The target was an acyl carrier protein from Oxalobacteraceae.

Target sequence: MTTYERLKQILVSEYQLAPEKLTPDARLEELGVDSLGVMELLFQVEDEFDIRLPSDQVELPTIGDVVDYIDRLVAEQHAETSSGSGIVQPPAQSVQKTAGASSGRTA

Starting nanobody binder, numbered sequentially along the chain: EVKLVESGGGLVQPGGSLRLSCAASGSDFIMDLMGWYRQTPGKQRDLVADIFIDGSTNYGDSVKGRFTISRDNTKNTVYLQMNSLKPEDTAVYYCYGIDAFFRLYWGQGTQVTVSS

Co-folded model of the target and the binder:
């Protein structure tokens, strides 16, 4: 199942939300999910996707933002496990056009 | 930028007590929810306690009756009083918070070790 479909199942089963309202651009606030609901969702996401939320600040106003966040963490943490090299590679998704910004590489 | 800063961790003997503090620095707003979770080696993370802006609390089953969470909204700070500590309470304790705009904040963690 896709990340999006798995997230929708949690929202339907645990938050009793209508599946037709759970579009990627749907705002959690407008769906009636408050701050407790978001924290509970993220704890379930950690268990469901076998990831650990990093200690950086994140803003997750929409379902699509949550999906993107999960996908990036899965890719980073499962790639880290696979490579065994640790954390030298920055995540591509949040790096933006940093193809040279923070690296300081001449080019 | 808002940062959550934990303090109060350390090494303690079984049956002892520790008090954790977590302050939201760099913010003039009050978090809707603040709390702690912990990561035990070899186990999944575990909810310890959290407290809403209105004072409502939530405790994990393994800490009920031993831990007390409180907050000072004027200082944007949450406190965790841990009594009757057991070796199973050994973990890294992470502070977390969420504001009214659904922005999530995480601390760097503080080590609590309960060892005889």
């Amino acid at each position: 199942m896709t990340t999006y479909e798995r997230l929708k199942q949690i929202l339907v089963s645990e938050y009793q939300l209508a599946p037709e309202k759970l579009t990627p651009d749907a705002r959690l606030e407008e769906l009636g999910v408050d701050s407790l609901g978001v924290m509970e969702l993220l704890f379930q996401v950690e268990d469901e996707f076998d990831i650990r939320l990093p200690s950086d600040q994140v803003e997750l106003p929409t379902i699509g933002d949550v999906v993107d966040y999960i996908d990036r963490l899965v890719a980073e943490q499962h790639a880290e496990t696979s490579s065994g090299s640790g954390i030298v590679q920055p995540p591509a998704q949040s790096v933006q056009k940093t193809a040279g910004a923070s690296s300081g590489r001449t080019a | 930028e808002v940062k959550l800063v934990e303090s109060g961790g350390g090494l303690v003997q079984p049956g002892g007590s520790l008090r954790l503090s977590c302050a939201a620095s760099g913010s003039d707003f009050i978090m809707d929810l603040m709390g702690w979770y912990r990561q035990t080696p070899g186990k999944q993370r575990d909810l310890v306690a959290d407290i809403f802006i209105d004072g409502s609390t939530n405790y994990g089953d393994s800490v009920k009756g031993r831990f007390t969470i409180s907050r000072d909204n004027t200082k944007n700070t949450v406190y965790l009083q841990m009594n009757s500590l057991k070796p199973e309470d050994t973990a890294v304790y992470y502070c977390y918070g969420i504001d009214a705009f659904f922005r999530l904040y995480w601390g760097q963690g503080t080590q609590v070790t309960v060892s005889s």

All structures and outcomes described here were computed, and none comes from a binding experiment.

Trial 1 made three edits in CDR3 of the starting binder: I98F, L104S and Y105H. I98 had rested against target S35 and M39, and Y105 against target Q57. L104 had contacted target V38, M39, L42 and V58, sharing a backbone hydrogen bond with V58. Computed binding went down, and the variant could not be placed reliably. A small polar serine probably suited the hydrophobic patch poorly, although the edits were not separated.

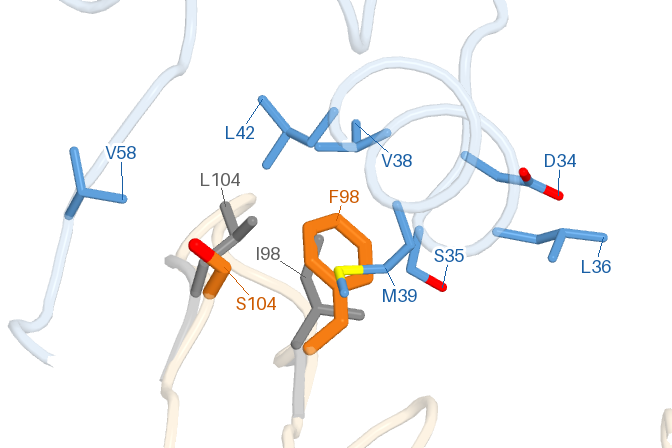
L104S and I98F overlaid on the earlier pose near target S35, V38, M39, L42 and V58, with old side chains gray, new ones orange and target residues blue. Dashes in these pictures mark polar contacts in a single prediction; some don't hold up in repeat predictions, and the text doesn't count them.

Trial 2 tested F102Y alone, at a CDR3 position whose ring lay against target L28, E29, V33, D34 and V38. Computed binding went up, and this became the best design so far. Tyrosine kept the contacts with target L28, E29 and V38, reached P61 and hydrogen-bonded to the V33 backbone, while its own backbone bonded to that of target L60. The hydroxyl likely added a polar anchor without sacrificing the ring's packing.

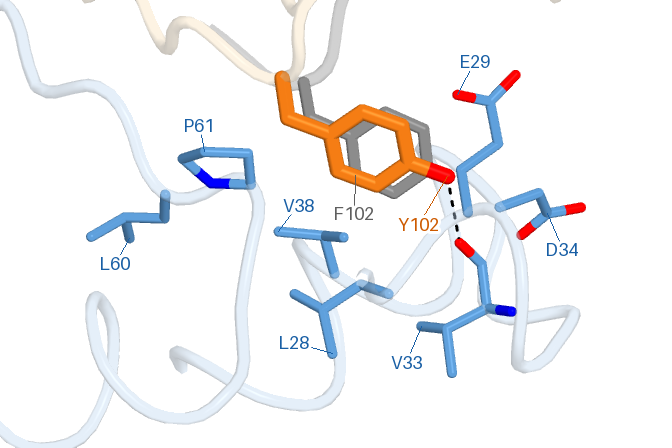
F102Y with target L28, E29, V33, D34, V38, L60 and P61.

Trial 3 combined F52L, Y102N and L104I. In the best design so far, F52 of CDR2 touched target L36, Y102 made the contacts just described, and L104 met target V38, L42, V58 and L60. Computed binding went down sharply, with no dependable pose. Asparagine may have been too small to fill the tyrosine's site, but the loss could not be assigned to one edit.

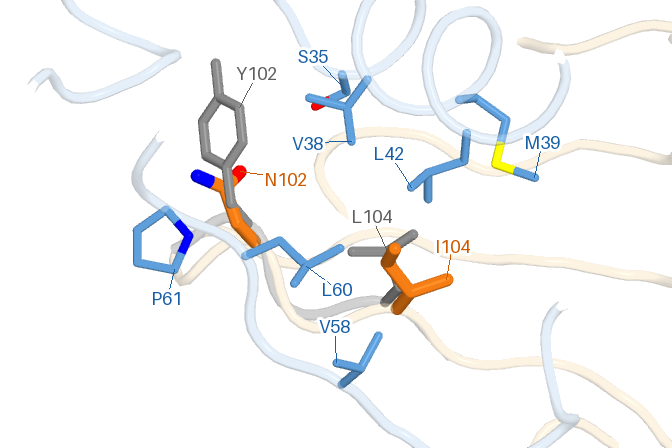
L104I and Y102N overlaid on the earlier pose near target V38, M39, L42, V58, L60 and P61.

In trial 4, R103V replaced a CDR3 arginine that leaned on target E59. Computed binding held about level, and the edit was not kept. Valine still touched E59, suggesting that a positive charge was not essential here.

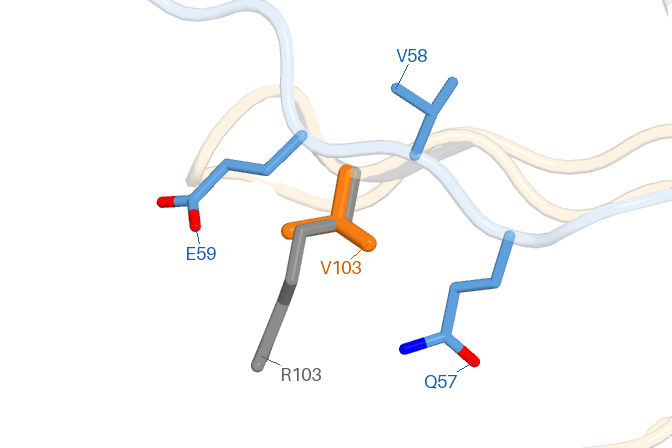
R103V beside target Q57, V58 and E59.

Trial 5 introduced D32T, N58S, Y96F and I98L. D32 of CDR1 had hydrogen-bonded to target S35, and N58 of CDR2 had touched target L36. In CDR3, Y96 had contacted target M39, and I98 both S35 and M39. Computed binding went down by a large margin, and the complex was left uncertain. Disturbing both D32 and I98 around target S35 was one possible cause.

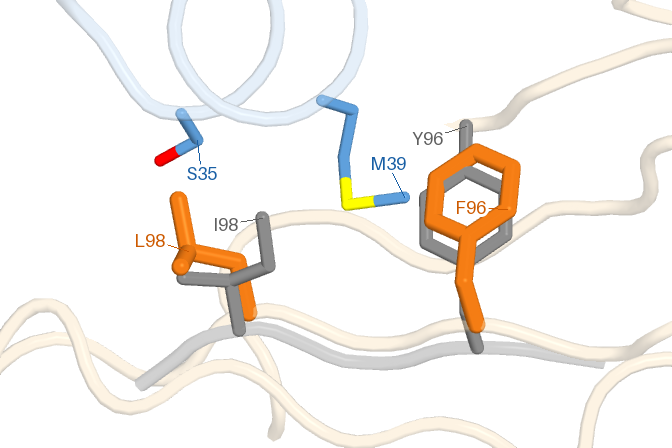
I98L and Y96F with target S35 and M39.

The edits in trial 6 were N58F, Y96F and R103P, at residues touching target L36, M39 and E59, respectively. Computed binding went down, and no clear binding arrangement emerged. Proline restricts the backbone, so it may have distorted the CDR3 stretch where binder residues 102 and 104 bonded to the target's main chain.

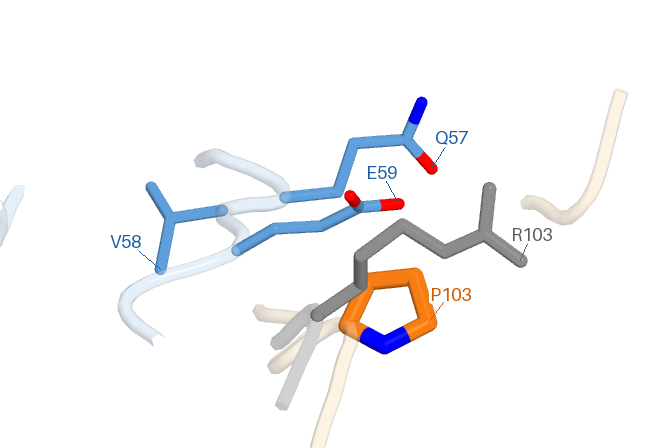
R103P beside target Q57, V58 and E59.

Trial 7 applied Y96F, Y102L, L104Y and Y105F. Y96 had touched target M39, Y102 had bonded to the target backbone at V33 and L60, L104 had occupied the patch around target V38 and V58, and Y105 had met target Q57. The variant's computed binding went down, and its placement was unreliable. Leucine at 102 lacked both ring and hydroxyl, and tyrosine at 104 may have been too bulky.

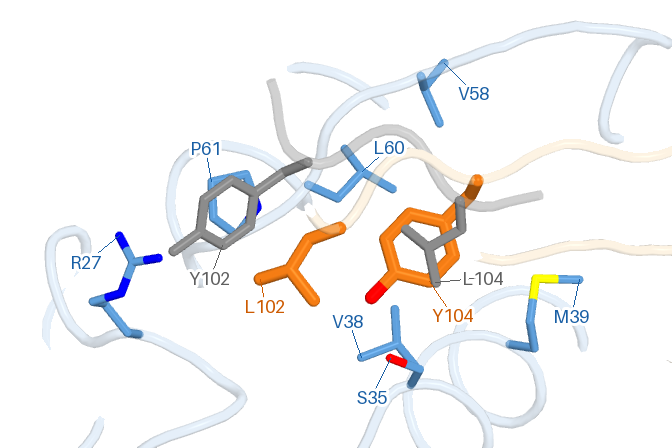
L104Y and Y102L near target S35, V38, M39, V58, L60 and P61.

Trial 8 made the single edit F101R, where CDR3 only grazed target E59 and P61. Computed binding was essentially unchanged, so F101 stayed. Arginine made the same faint contacts and formed no salt bridge with E59, consistent with a peripheral position.

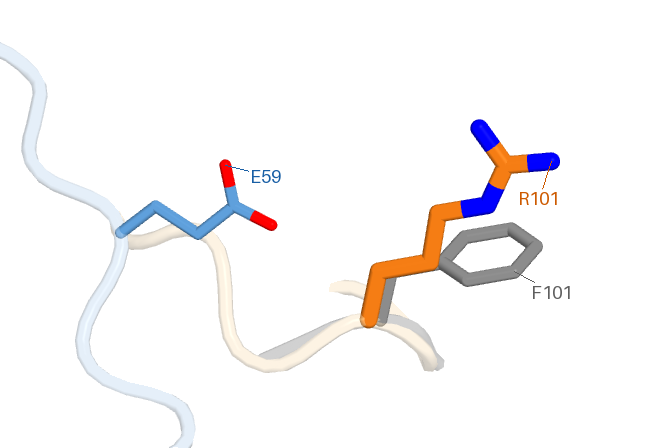
F101R near target E59, with the old binder overlaid on the new pose.

Trial 9 comprised D32Y, D50Y and Y96N. D32 had hydrogen-bonded to target S35, D50 of CDR2 had brushed target L36, and Y96 had contacted target M39. Computed binding went down. Y50 spread across target L36, M39 and F43, and N96 still met M39, but Y32 only skimmed S35. The binder's framework gained contacts through W106, yet lost the hydrogen bond from Q44 to target D47 and the contact of L47 with target F43. The added packing apparently did not offset the lost hydrogen bonds or the smaller, more polar residue at 96.

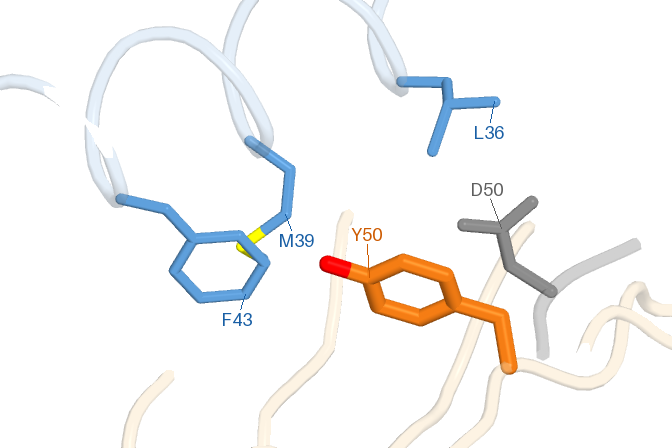
D50Y with target L36, M39 and F43.

Trial 10 brought together D32N, N58R, A100P and Y102G. D32 had bonded to target S35, N58 had touched target L36, and Y102 had lain among target L28, E29, V38 and P61; A100 had no stable partner. Computed binding went down, and the binder shifted on the target. R58 formed a salt bridge with target E40, but N32 and P100 made no lasting contact and G102 merely brushed S35. Removing the tyrosine anchor probably cost more than the salt bridge returned.

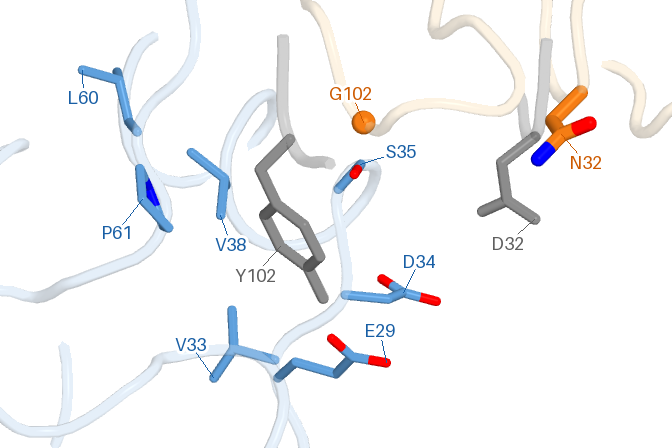
Y102G and D32N with target E29, V33, D34, S35, V38, L60 and P61.

Trial 11 tested N58S, D99T and L104I. N58 had rested on target L36, D99 of CDR3 had grazed target S35, and L104 had contacted target V38, L42, V58 and L60. Computed binding went up, and all three edits were carried forward. S58 and T99 touched the target only lightly. I104 traded target V38 and L42 for M39 while keeping V58, L60 and the backbone bond, and binder W106 gained target F43. The branched isoleucine may have fitted this patch better, though it was not tested alone. N58S and L104I had each appeared in an earlier losing variant, so those losses may have come from the accompanying edits.

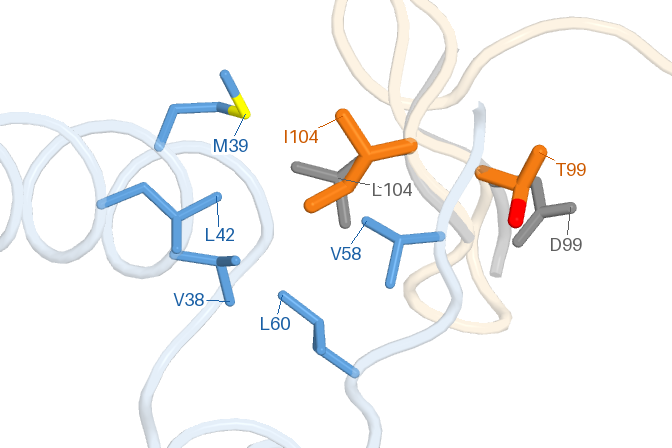
L104I and D99T near target V38, M39, L42, V58 and L60.

In trial 12, the edits were D32P, L33Q and F52T. D32 had bonded to target S35, its CDR1 neighbor L33 had contacted target S35 and L36, and F52 had also covered L36. Computed binding went down. P32 and T52 lost steady contact, Q33 kept only S35, and binder I98, I104 and W106 each gave up some packing. Polar replacements likely left target L36 without its hydrophobic cover.

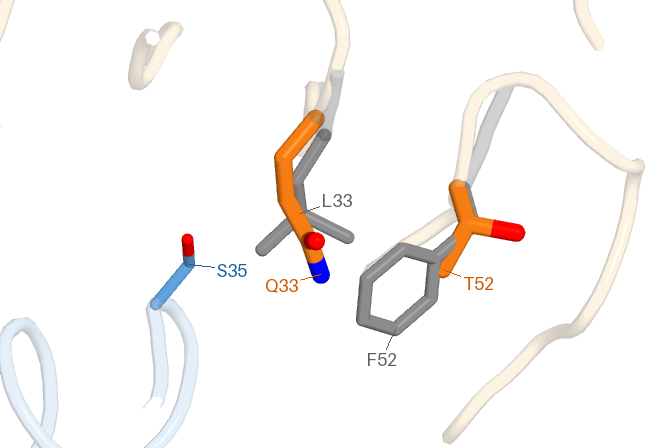
L33Q and F52T near target S35, with the old binder overlaid on the new pose.

Trial 13 used F52L, S58D and Y96L. F52 had lain against target L36, S58 had just reached it, and Y96 had touched target M39. Here computed binding went down. Neither L52 nor D58 held contact with the target. L96 still met M39, but binder L47, I98 and I104 lost contacts with target F43, V38 and M39, respectively. Leucine seemed too short to replace the ring at 52.

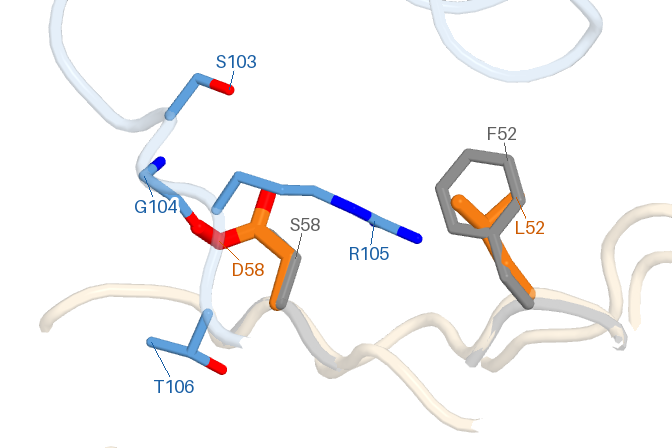
F52L and S58D with S103, G104, R105 and T106 of the target, the old binder overlaid on the new pose.

Trial 14 combined I30L, Y96F and F101G. I30 of CDR1 had no stable contact, Y96 rested on target M39, and F101 skimmed target E59 and P61. Computed binding went up, making this the best design so far. All three positions kept their contact patterns, which therefore did not explain the gain. A ring without a hydroxyl may have suited the methionine, or glycine may have relaxed CDR3. Y96F had also been part of losing combinations, and its own effect remained unknown.

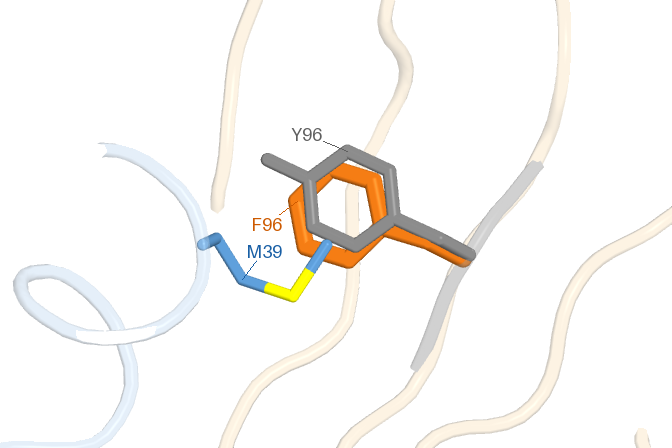
Y96F beside target M39.

Trial 15 made D28G and F29V in CDR1 and I53S in CDR2, none at a residue in regular contact with the target. Computed binding stayed about the same, and the edits were dropped. The new residues also remained clear of the target, which probably explained the tolerance.

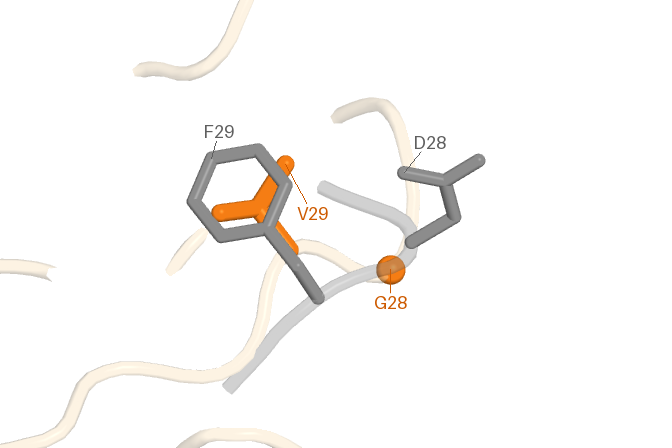
D28G and F29V, with the old binder overlaid on the new pose and no target residue close enough to draw.

Trial 16 introduced L33F, G101Y, Y102F and Y105P. L33 had contacted target S35 and L36, G101 had grazed target E59 and P61, Y102 had bonded to the backbone of target V33 and L60, and Y105 had both touched and hydrogen-bonded to target Q57. Computed binding went down steeply, leaving no trustworthy pose. Y102F reversed the beneficial edit of trial 2, and proline at 105 may additionally have strained the loop.

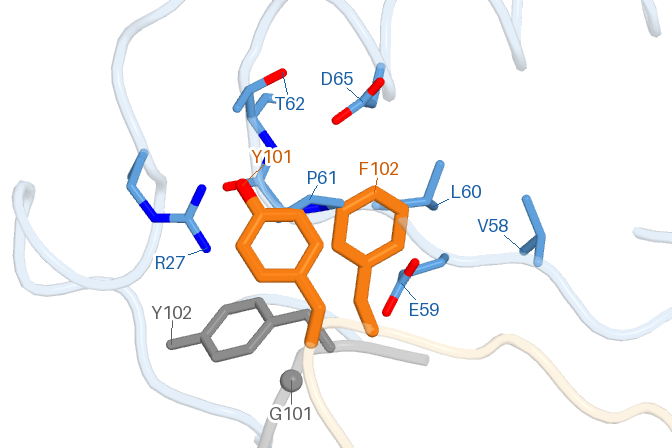
Y102F and G101Y overlaid on the earlier pose near target R27, V58, E59, L60, P61, T62 and D65.

Trial 17 consisted of F52H, Y102R and R103Q. F52 had covered target L36, Y102 had filled its site around target L28, V33 and V38, and R103 by then formed a salt bridge with target E59. Computed binding went a long way down. H52 lost L36, and Q103 touched E59 without the salt bridge. R102 kept the V33 hydrogen bond and the V38 contact, but lost the remaining packing and the L60 bond. That hydrogen bond thus appeared insufficient without the ring, although the other edits may have contributed.

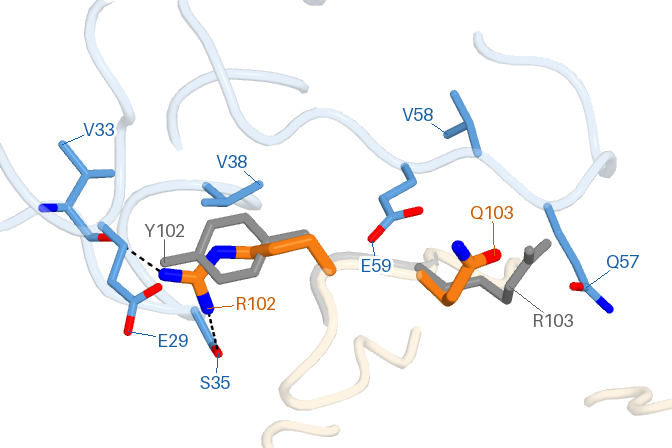
Y102R and R103Q near target E29, V33, V38 and E59, with the old binder overlaid on the new pose.

Trial 18 tested F29V, D50G, S56V and A100K. Only D50 had a steady contact, with target L36. Computed binding went up, and all four edits were retained. None of the new residues held contact with the target, so the contacts offered no clear explanation. Removing a charged aspartate from beside the hydrophobic L36 may have helped, but this was not isolated.

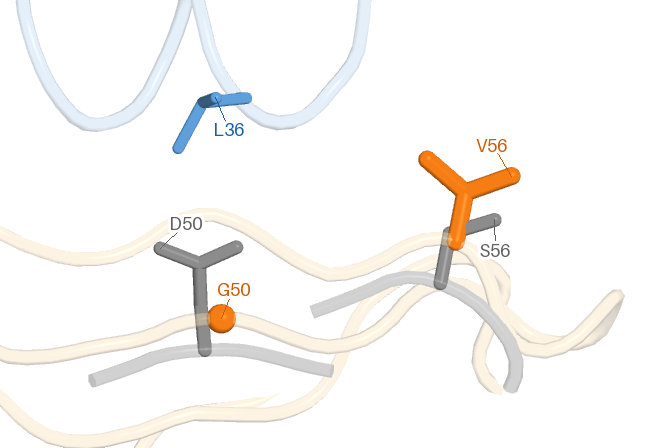
D50G and S56V near target L36.

The trial 18 variant was the best design overall. It carried F29V, I30L, D50G, S56V, N58S, Y96F, D99T, A100K, F101G, F102Y and L104I. Its computed binding was far above that of the starting design, and the interface was predicted with moderate confidence.

Final sequence: EVKLVESGGGLVQPGGSLRLSCAASGSDVLMDLMGWYRQTPGKQRDLVAGIFIDGVTSYGDSVKGRFTISRDNTKNTVYLQMNSLKPEDTAVYYCFGITKGYRIYWGQGTQVTVSS

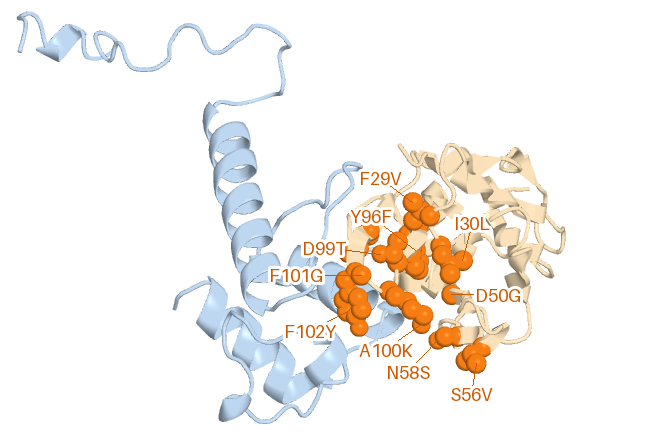
The final complex, with the target pale blue, the binder pale orange and side chains that differ from the start as orange spheres.

The predictions favored a binder that covered the target's hydrophobic helical face and bonded to the backbone of the adjoining loops. The clearest preference was for tyrosine at binder position 102, with its ring against target L28, V38 and P61 and its hydroxyl toward the V33 backbone. Position 104 favored an aliphatic side chain, finally isoleucine, against target M39, V58 and L60. On the binder, F96 and I98 provided hydrophobic cover for target M39, L33 and F52 did so for target L36, and D32 hydrogen-bonded to target S35. The unedited framework also contributed: Y37, R45 and L47 met target F43, R45 paired with target E46, and W106 contacted target L42, L53 and S55.

Binder positions 28, 29, 53 and 101 tolerated change, and 103 accepted valine despite lying beside target E59. The predictions argued against replacing Y102 or F52, placing polar or bulky residues at 104, giving up the D32 hydrogen bond, or putting proline at 103 or 105. Apart from the preference for tyrosine over phenylalanine at 102, these cautions rested on combined edits and were correspondingly less certain.